User: The target is a pentapeptide repeat-containing protein from Clostridioides difficile.

Target sequence: MIGVRFDDCILKNVLFKDVLAKYSNFSFSKFKIVSILDSNFENSVFQEVKGDNLVFEYTNLKKANFNGTKLSGIDFTTNNIEGIEIGIDDIRGAIFDVSQAIDLTKLMGIIIK

Starting antibody Fv: VH: QVQLVQSGAEVKKPGASVKVSCKASGYTSTLSIISWVRQAPGQGLEWMGVIYPVGYAKYAQKLQGRVTMTTDTSTSTAYMELRSLRSDDTAVYYCARVENQRMDVWGQGTTVTVSS VL: DIQMTQSPSSLSASVGDRVTITCRASEDVRSFFSWYQQKPGKAPKLLIYAASRLQTGVPSRFSGSGSGTDFTLTISSLQPEDFATYYCQQLYRLSTFGQGTKLEIK

Folding the sequences together gives this model.
């Protein structure tokens, strides 16, 4: 699924497991009951996605773009989020571990010494 | 407050099947990830498996091939079916919500007795 | 499967005692680890999650520590309502429980 385009689509009751989907595009899509498990979505685009019951587990989300996507209730603790692009208003209610939270403060321009 | 309400006690003969339900109530419109755990009389907790809202399930190796977990999104209900019952399947069966990598809400338990 | 070994299997203690229970995982489970309390005839109750975080509504006399393979539950001053069986659990990919530790009144 490398570079696959699902922009402006409706994904309902969809499982992505053991999928290689680097550089895939889901911008402006609607997700209803979508689980992404044990997959590689590095550099994928989830810009302006409207989500309901969205699960990411054990997934590589390195450099993925979530700008404009509300992430409330989503648990990122099992995922690689290095370099993730995310808006400050979008992270409200999302769940991160301490190391991930520190990395996110750098994105907001906070300098950690 | 989320509550998980399980179906009632069952008595089965060896070789039969049992299907236990677990209904979420007092709550939201979203389904949760549901795990199943059993406990034989006088024994410890045994993890059986987990079902995701999308319908994907993972099972403990010991039970692979005998257990099926399903979900019904329209009723916010998860199901666990155990087939080819043996006397050592006599146990209390619990469902529990998995939230943020923890099992924070548990059903009341369903006693399943397997006897001839 | 990741094996979880609790120690001790049972212990007797008095009200006011400091109690420690340990759990060892056969593989690194990071901090995907929980402690539960169970009283006879009741469902288990979550005490500690993420190895060291106290669940809402659980008294502060309960604490958890450890990461990787070695974990400890501590009750700083034992109360009458703490006599129960305690279970550890790893939640790294697939889950497994320890065999339990029965805590009895001396």

Model: Every structure described here, and every gain, loss or lack of change, is a computational estimate rather than a measurement.

User: What does H:N100→S do in CDR-H3?

Model: The predicted effect is neutral. H: and L: mark the binder's heavy and light chains, each numbered sequentially, while unprefixed residues belong to the target. The asparagine rests against I95, whereas serine only grazes I95 and D75. Elsewhere, H:T73 gains contact with I33. A smaller polar residue seems tolerable, but the starting design remains the baseline.

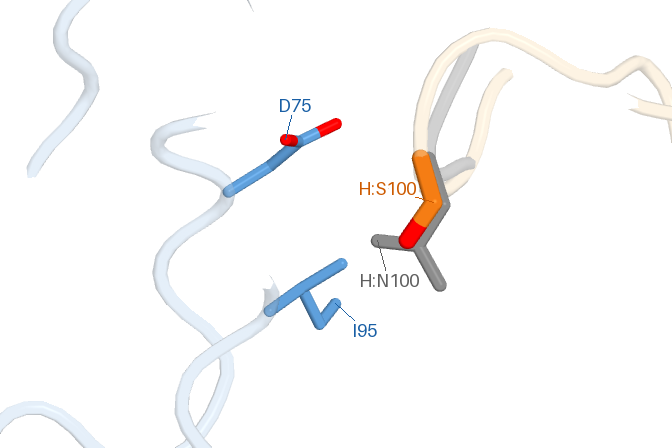
H:N100→S near D75 and I95, with the old side chain gray, the new one orange and target residues blue. Each close-up shows one of several predicted models, with close polar atoms joined by dashes; a bond that most other predictions lack is treated as absent in the text.

User: What about H:K58→R in CDR-H2 together with H:Q101→Y in CDR-H3?

Model: The pair is expected to help, and becomes the baseline. The lysine has no stable contact, but arginine forms salt bridges with D38 and E57. The glutamine only brushes E57, D75, T77 and T78, while tyrosine lies against E57, D75 and T78 and hydrogen-bonds to E57 and T78. Both plausibly suit this acidic, polar surface, though their contributions cannot be separated.

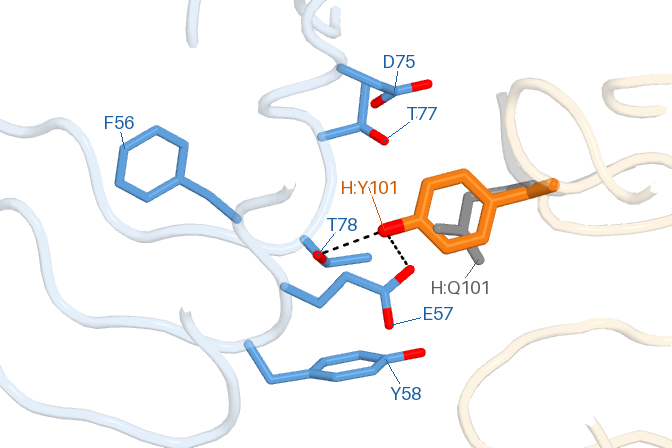
H:Q101→Y beside E57, D75, T77 and T78.

User: How does H:Y52→T fare with L:F32→L?

Model: The predicted effect is strongly negative. In the baseline, H:Y52 of CDR-H2 presses against L37 and E57 and hydrogen-bonds to E57, while L:F32 of CDR-L1 covers T77 and T78. The variant has no reliable docked arrangement. Losing two aromatic rings probably removes useful surface, but either substitution could be responsible.

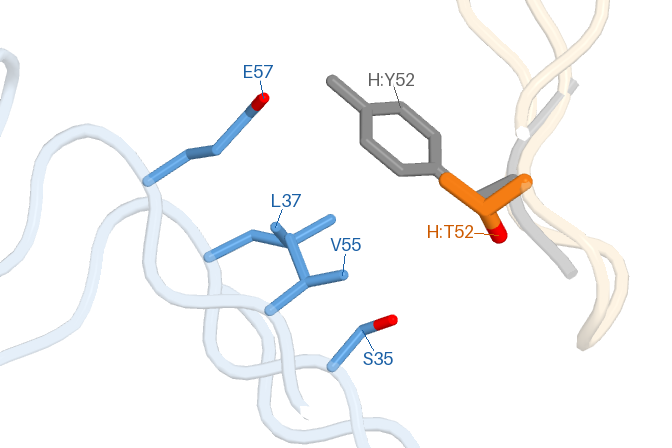
H:Y52→T near L37 and E57, with the variant superimposed on the earlier design's pose.

User: And H:Y101→S?

Model: This is expected to hurt a great deal. Serine hydrogen-bonds to D75 but gives up the tyrosine's packing and its bonds to E57 and T78. H:R58 also loses its salt bridge to E57, and new contacts from H:I33 and H:Y52 to V55 do not compensate. A hydroxyl apparently cannot do the job without the ring's reach and breadth.

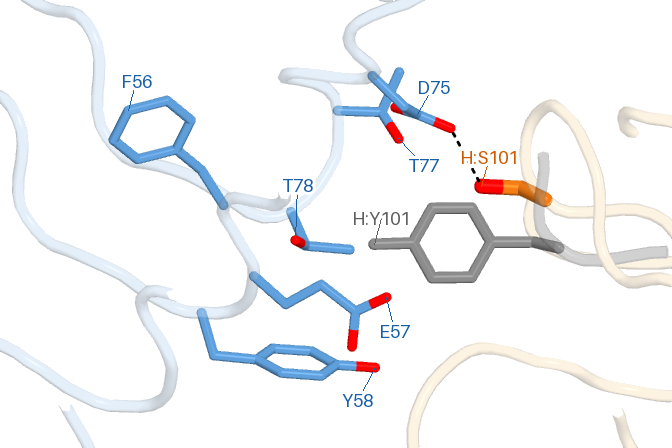
H:Y101→S among E57, D75, T77 and T78.

User: What happens with H:Y101→D?

Model: Again the predicted effect is strongly negative, and this time the complex cannot be modelled with confidence. Aspartate removes the ring and would bring negative charge near E57 and D75. Repulsion may contribute, though the serine trial suggests that losing the tyrosine is already costly.

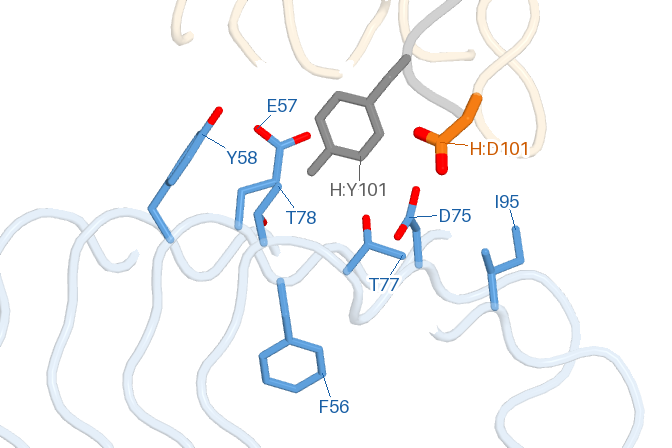
H:Y101→D with E57, D75, T78 and neighboring target residues.

User: What does L:R93→F do in CDR-L3?

Model: It is expected to hurt severely. The arginine forms a salt bridge with D38 and lies against Y58, and without it no dependable binding mode emerges. Phenylalanine could in principle pack with a tyrosine, but it cannot pair with a carboxylate, so arginine's charged, hydrogen-bonding tip probably matters.

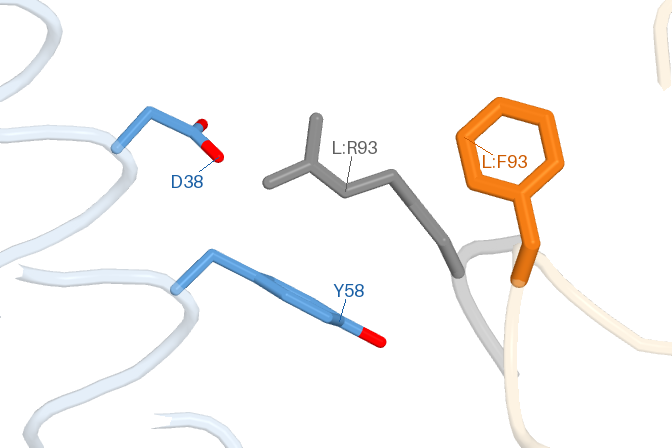
L:R93→F beside D38 and Y58.

User: How about H:N100→E combined with L:R93→K?

Model: Together they have a large negative predicted effect, and the binder's placement becomes uncertain. In the current baseline, H:N100 hydrogen-bonds to D75 as well as touching I95, so glutamate would put one acid beside another. Lysine keeps the charge that L:R93 offers D38, but lacks its flat guanidinium group. Either change, or both, could explain the loss.

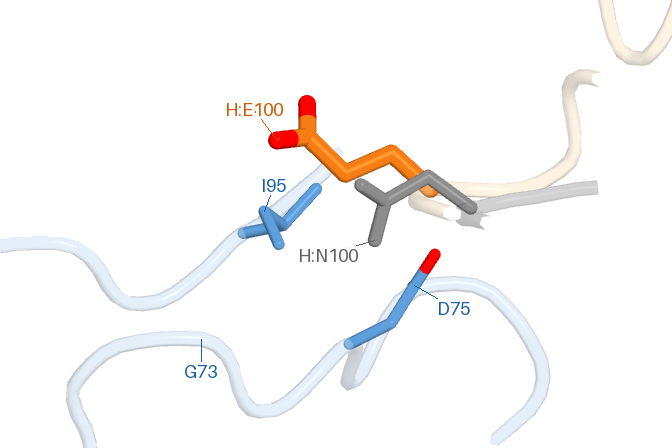
H:N100→E near G73, D75 and I95.

User: What is the outcome of L:F32→W?

Model: The predicted effect is sharply negative. Phenylalanine sits against T77 and T78, whereas the tryptophan variant gives no trustworthy pose. The larger double ring may not fit the space beside these threonines.

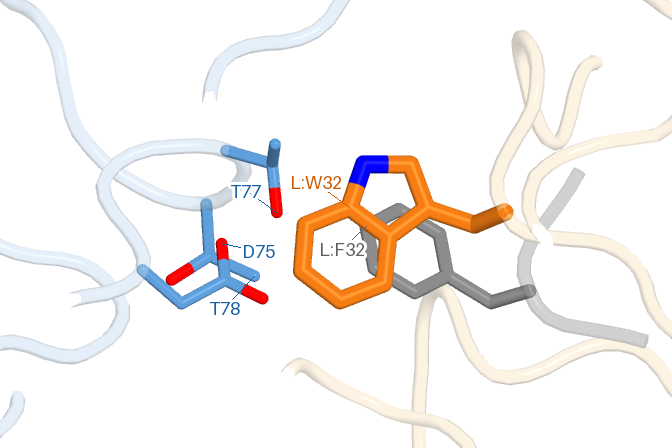
L:F32→W next to D75, T77 and T78.

User: And H:Y56→N, in CDR-H2?

Model: Expect it to hurt considerably. The tyrosine spans L15, K17 and L37, and with asparagine the docking is unresolved. Two leucines and the hydrocarbon part of a lysine offer a largely nonpolar surface, which a short amide probably covers poorly.

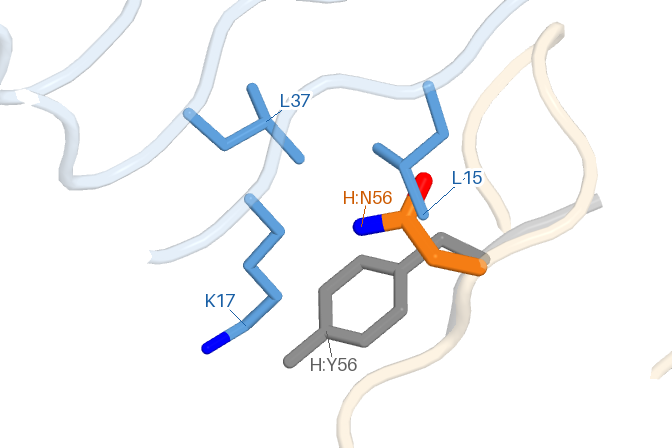
H:Y56→N near L15, K17 and L37, with the variant overlaid on the earlier design's pose.

User: What does H:L31→F do in CDR-H1?

Model: It is expected neither to help nor to hurt, so the baseline stays. Both side chains touch the target's I33, and both residues hydrogen-bond to N53 through their backbone. That bond needs no particular side chain, which may explain the tolerance.

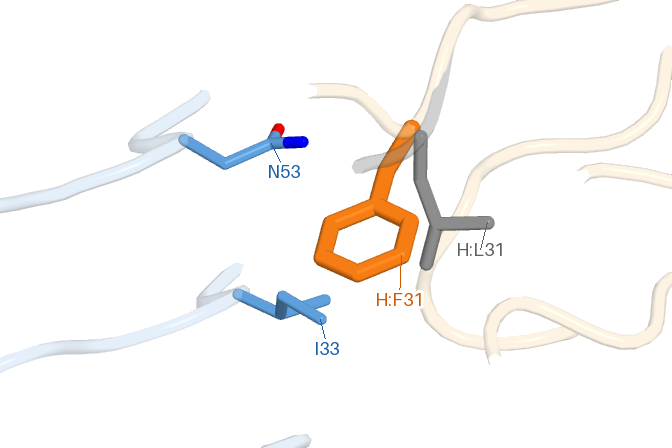
H:L31→F beside the target's I33 and N53.

User: What about L:F32→H?

Model: The predicted effect is about neutral, and it is not carried forward. Histidine preserves the packing against T77 and T78 and adds a hydrogen bond to T77. Meanwhile, L:R30 loses its bond to the T77 backbone and its salt bridge with D97, perhaps offsetting that gain. Set beside tryptophan, this suggests that a single ring suits the site.

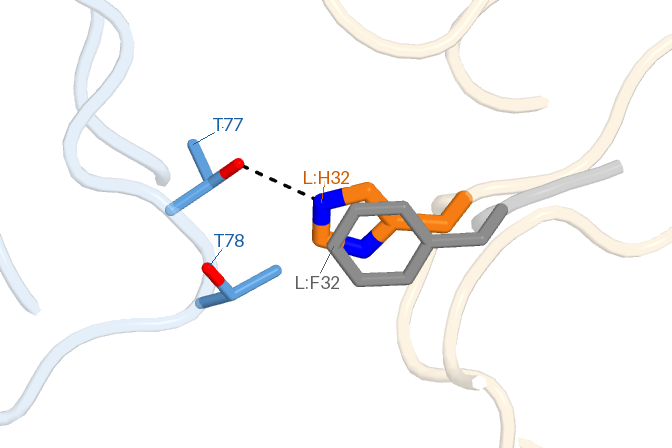
L:F32→H against T77 and T78.

User: How does H:R58→K do alongside L:L91→R?

Model: This combination is expected to hurt badly. H:R58 bridges to D38 and E57, while L:L91 in CDR-L3 only skims Y58, and the variant cannot be placed reliably. Lysine made no stable contact in the starting design, and a long charged residue at L:91 may be hard to accommodate. The trial does not distinguish these explanations.

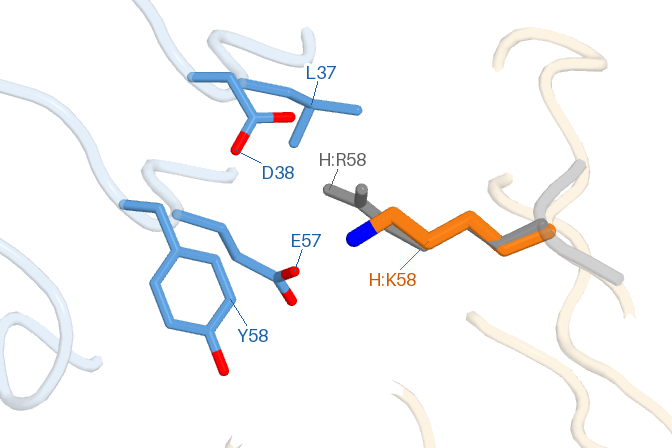
H:R58→K near L37, D38, E57 and Y58.

User: And H:N100→F?

Model: Its predicted effect is strongly negative, with no convincing complex. Phenylalanine might seem a natural partner for I95, but it cannot keep the asparagine's hydrogen bond to D75 and is much bulkier. Since serine is tolerated in the starting design, the position appears to prefer something small and polar.

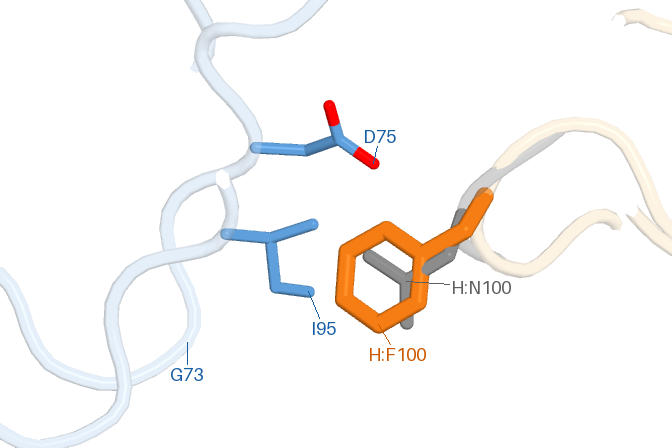
H:N100→F near G73, D75 and I95, with the variant superimposed on the earlier design's pose.

User: What happens with H:Y56→I?

Model: It is expected to hurt greatly, and the binding mode is again uncertain. Isoleucine is nonpolar, yet it does not substitute for tyrosine over L15, K17 and L37. Together with the asparagine result, this points to a need for the ring's length and flat face, beyond hydrophobicity alone.

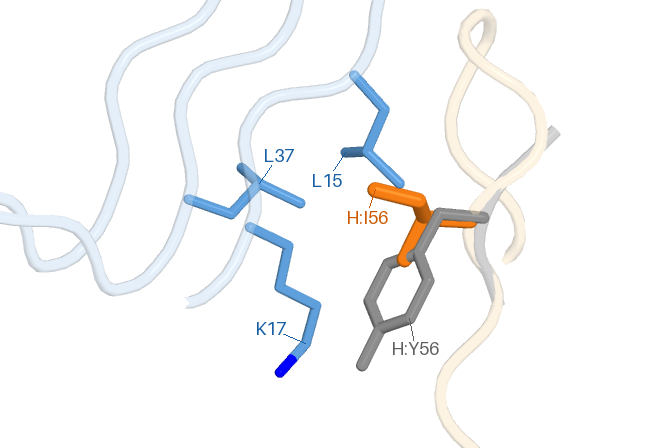
H:Y56→I near L15, K17 and L37, with the variant overlaid on the earlier design's pose.

User: What does L:L94→V do in CDR-L3?

Model: The predicted effect is positive, and this becomes the baseline. Neither leucine nor valine holds a contact with the target. Elsewhere, H:T30 now touches N53 and L:Y92 meets Y58, while H:R58 loses its salt bridge to E57. A shift in the loop is possible, but the contacts do not clearly explain the gain.

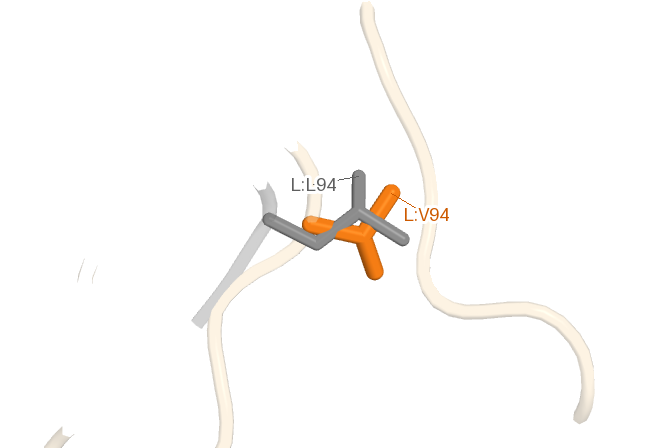
L:L94→V, with no target residue close enough to be drawn.

User: How about H:I33→Q in CDR-H1?

Model: This is expected to help, and joins the baseline. Isoleucine hardly reaches E57, whereas glutamine hydrogen-bonds to it. A polar side chain is probably a better neighbor for that carboxylate, even though H:P53 loses contact with the target's N53.

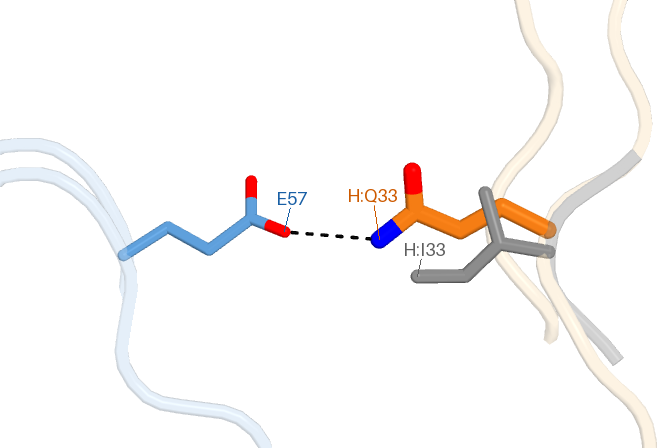
H:I33→Q beside E57.

User: And H:Q33→K with L:R30→N?

Model: The predicted effect is roughly neutral, so neither is kept. Lysine turns the hydrogen bond with E57 into a salt bridge. In CDR-L1, asparagine loses the arginine's bond to the T77 backbone and its salt bridge with D97, leaving no stable contact. A gain and a loss may cancel, or both may matter little.

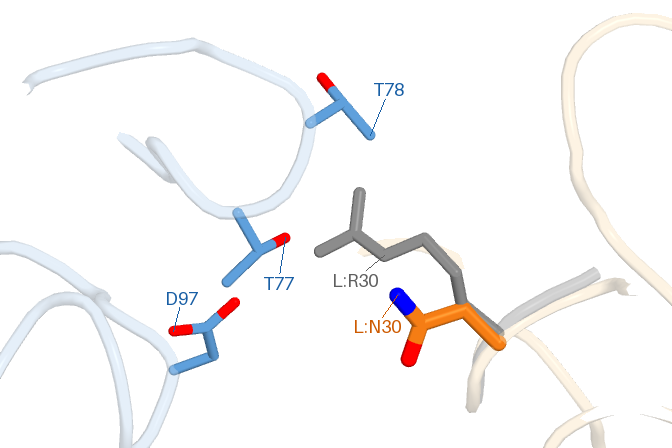
L:R30→N near T77, T78 and D97.

User: Which design comes out best overall?

Model: The one carrying H:I33→Q, H:K58→R, H:Q101→Y and L:L94→V. It is predicted to be far better than the start, and its interface is modelled with confidence.

Final design: VH: QVQLVQSGAEVKKPGASVKVSCKASGYTSTLSQISWVRQAPGQGLEWMGVIYPVGYARYAQKLQGRVTMTTDTSTSTAYMELRSLRSDDTAVYYCARVENYRMDVWGQGTTVTVSS VL: DIQMTQSPSSLSASVGDRVTITCRASEDVRSFFSWYQQKPGKAPKLLIYAASRLQTGVPSRFSGSGSGTDFTLTISSLQPEDFATYYCQQLYRVSTFGQGTKLEIK

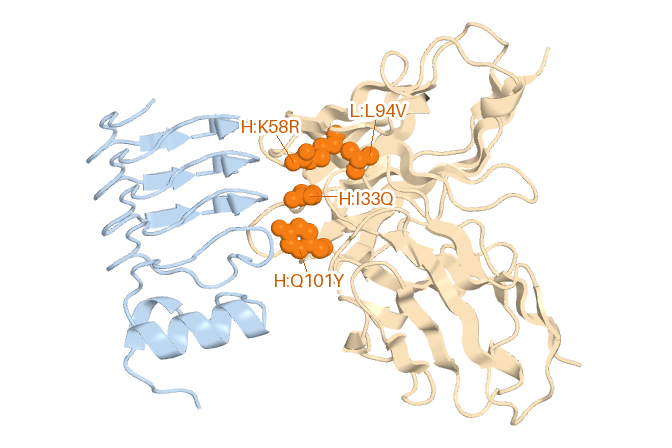
The whole final complex, with the target pale blue, the binder pale orange and side chains that differ from the start as orange spheres.

User: What does this target want from a binder?

Model: The predictions favor aromatic rings over its strands and loops, with hydrogen-bond donors and positive charges facing its acids. The clearest preferences are for tyrosine at H:56, covering L15, K17 and L37, and at H:101, contacting E57, D75 and T78. L:32 suits a single ring, phenylalanine or histidine, against T77 and T78. H:Y52 also sits on L37 and E57, though it is never changed alone, and the untested H:V54 covers N13, V14, L15, I33 and S35.

Among the polar contacts, the predictions favor arginine at L:93 for D38 and Y58, glutamine at H:33 for E57, and a small polar residue at H:100 near D75. H:R58 adds a salt bridge to D38 and L:R30 one to D97, although their separate value is unresolved. H:31 accepts leucine or phenylalanine, and valine is preferred to leucine at L:94 despite making no stable contact.

The models argue against shrinking the tyrosines at H:56 and H:101, putting tryptophan at L:32 or phenylalanine at H:100, and replacing L:R93 with a nonpolar ring. Acidic side chains near E57 and D75 are also probably best avoided.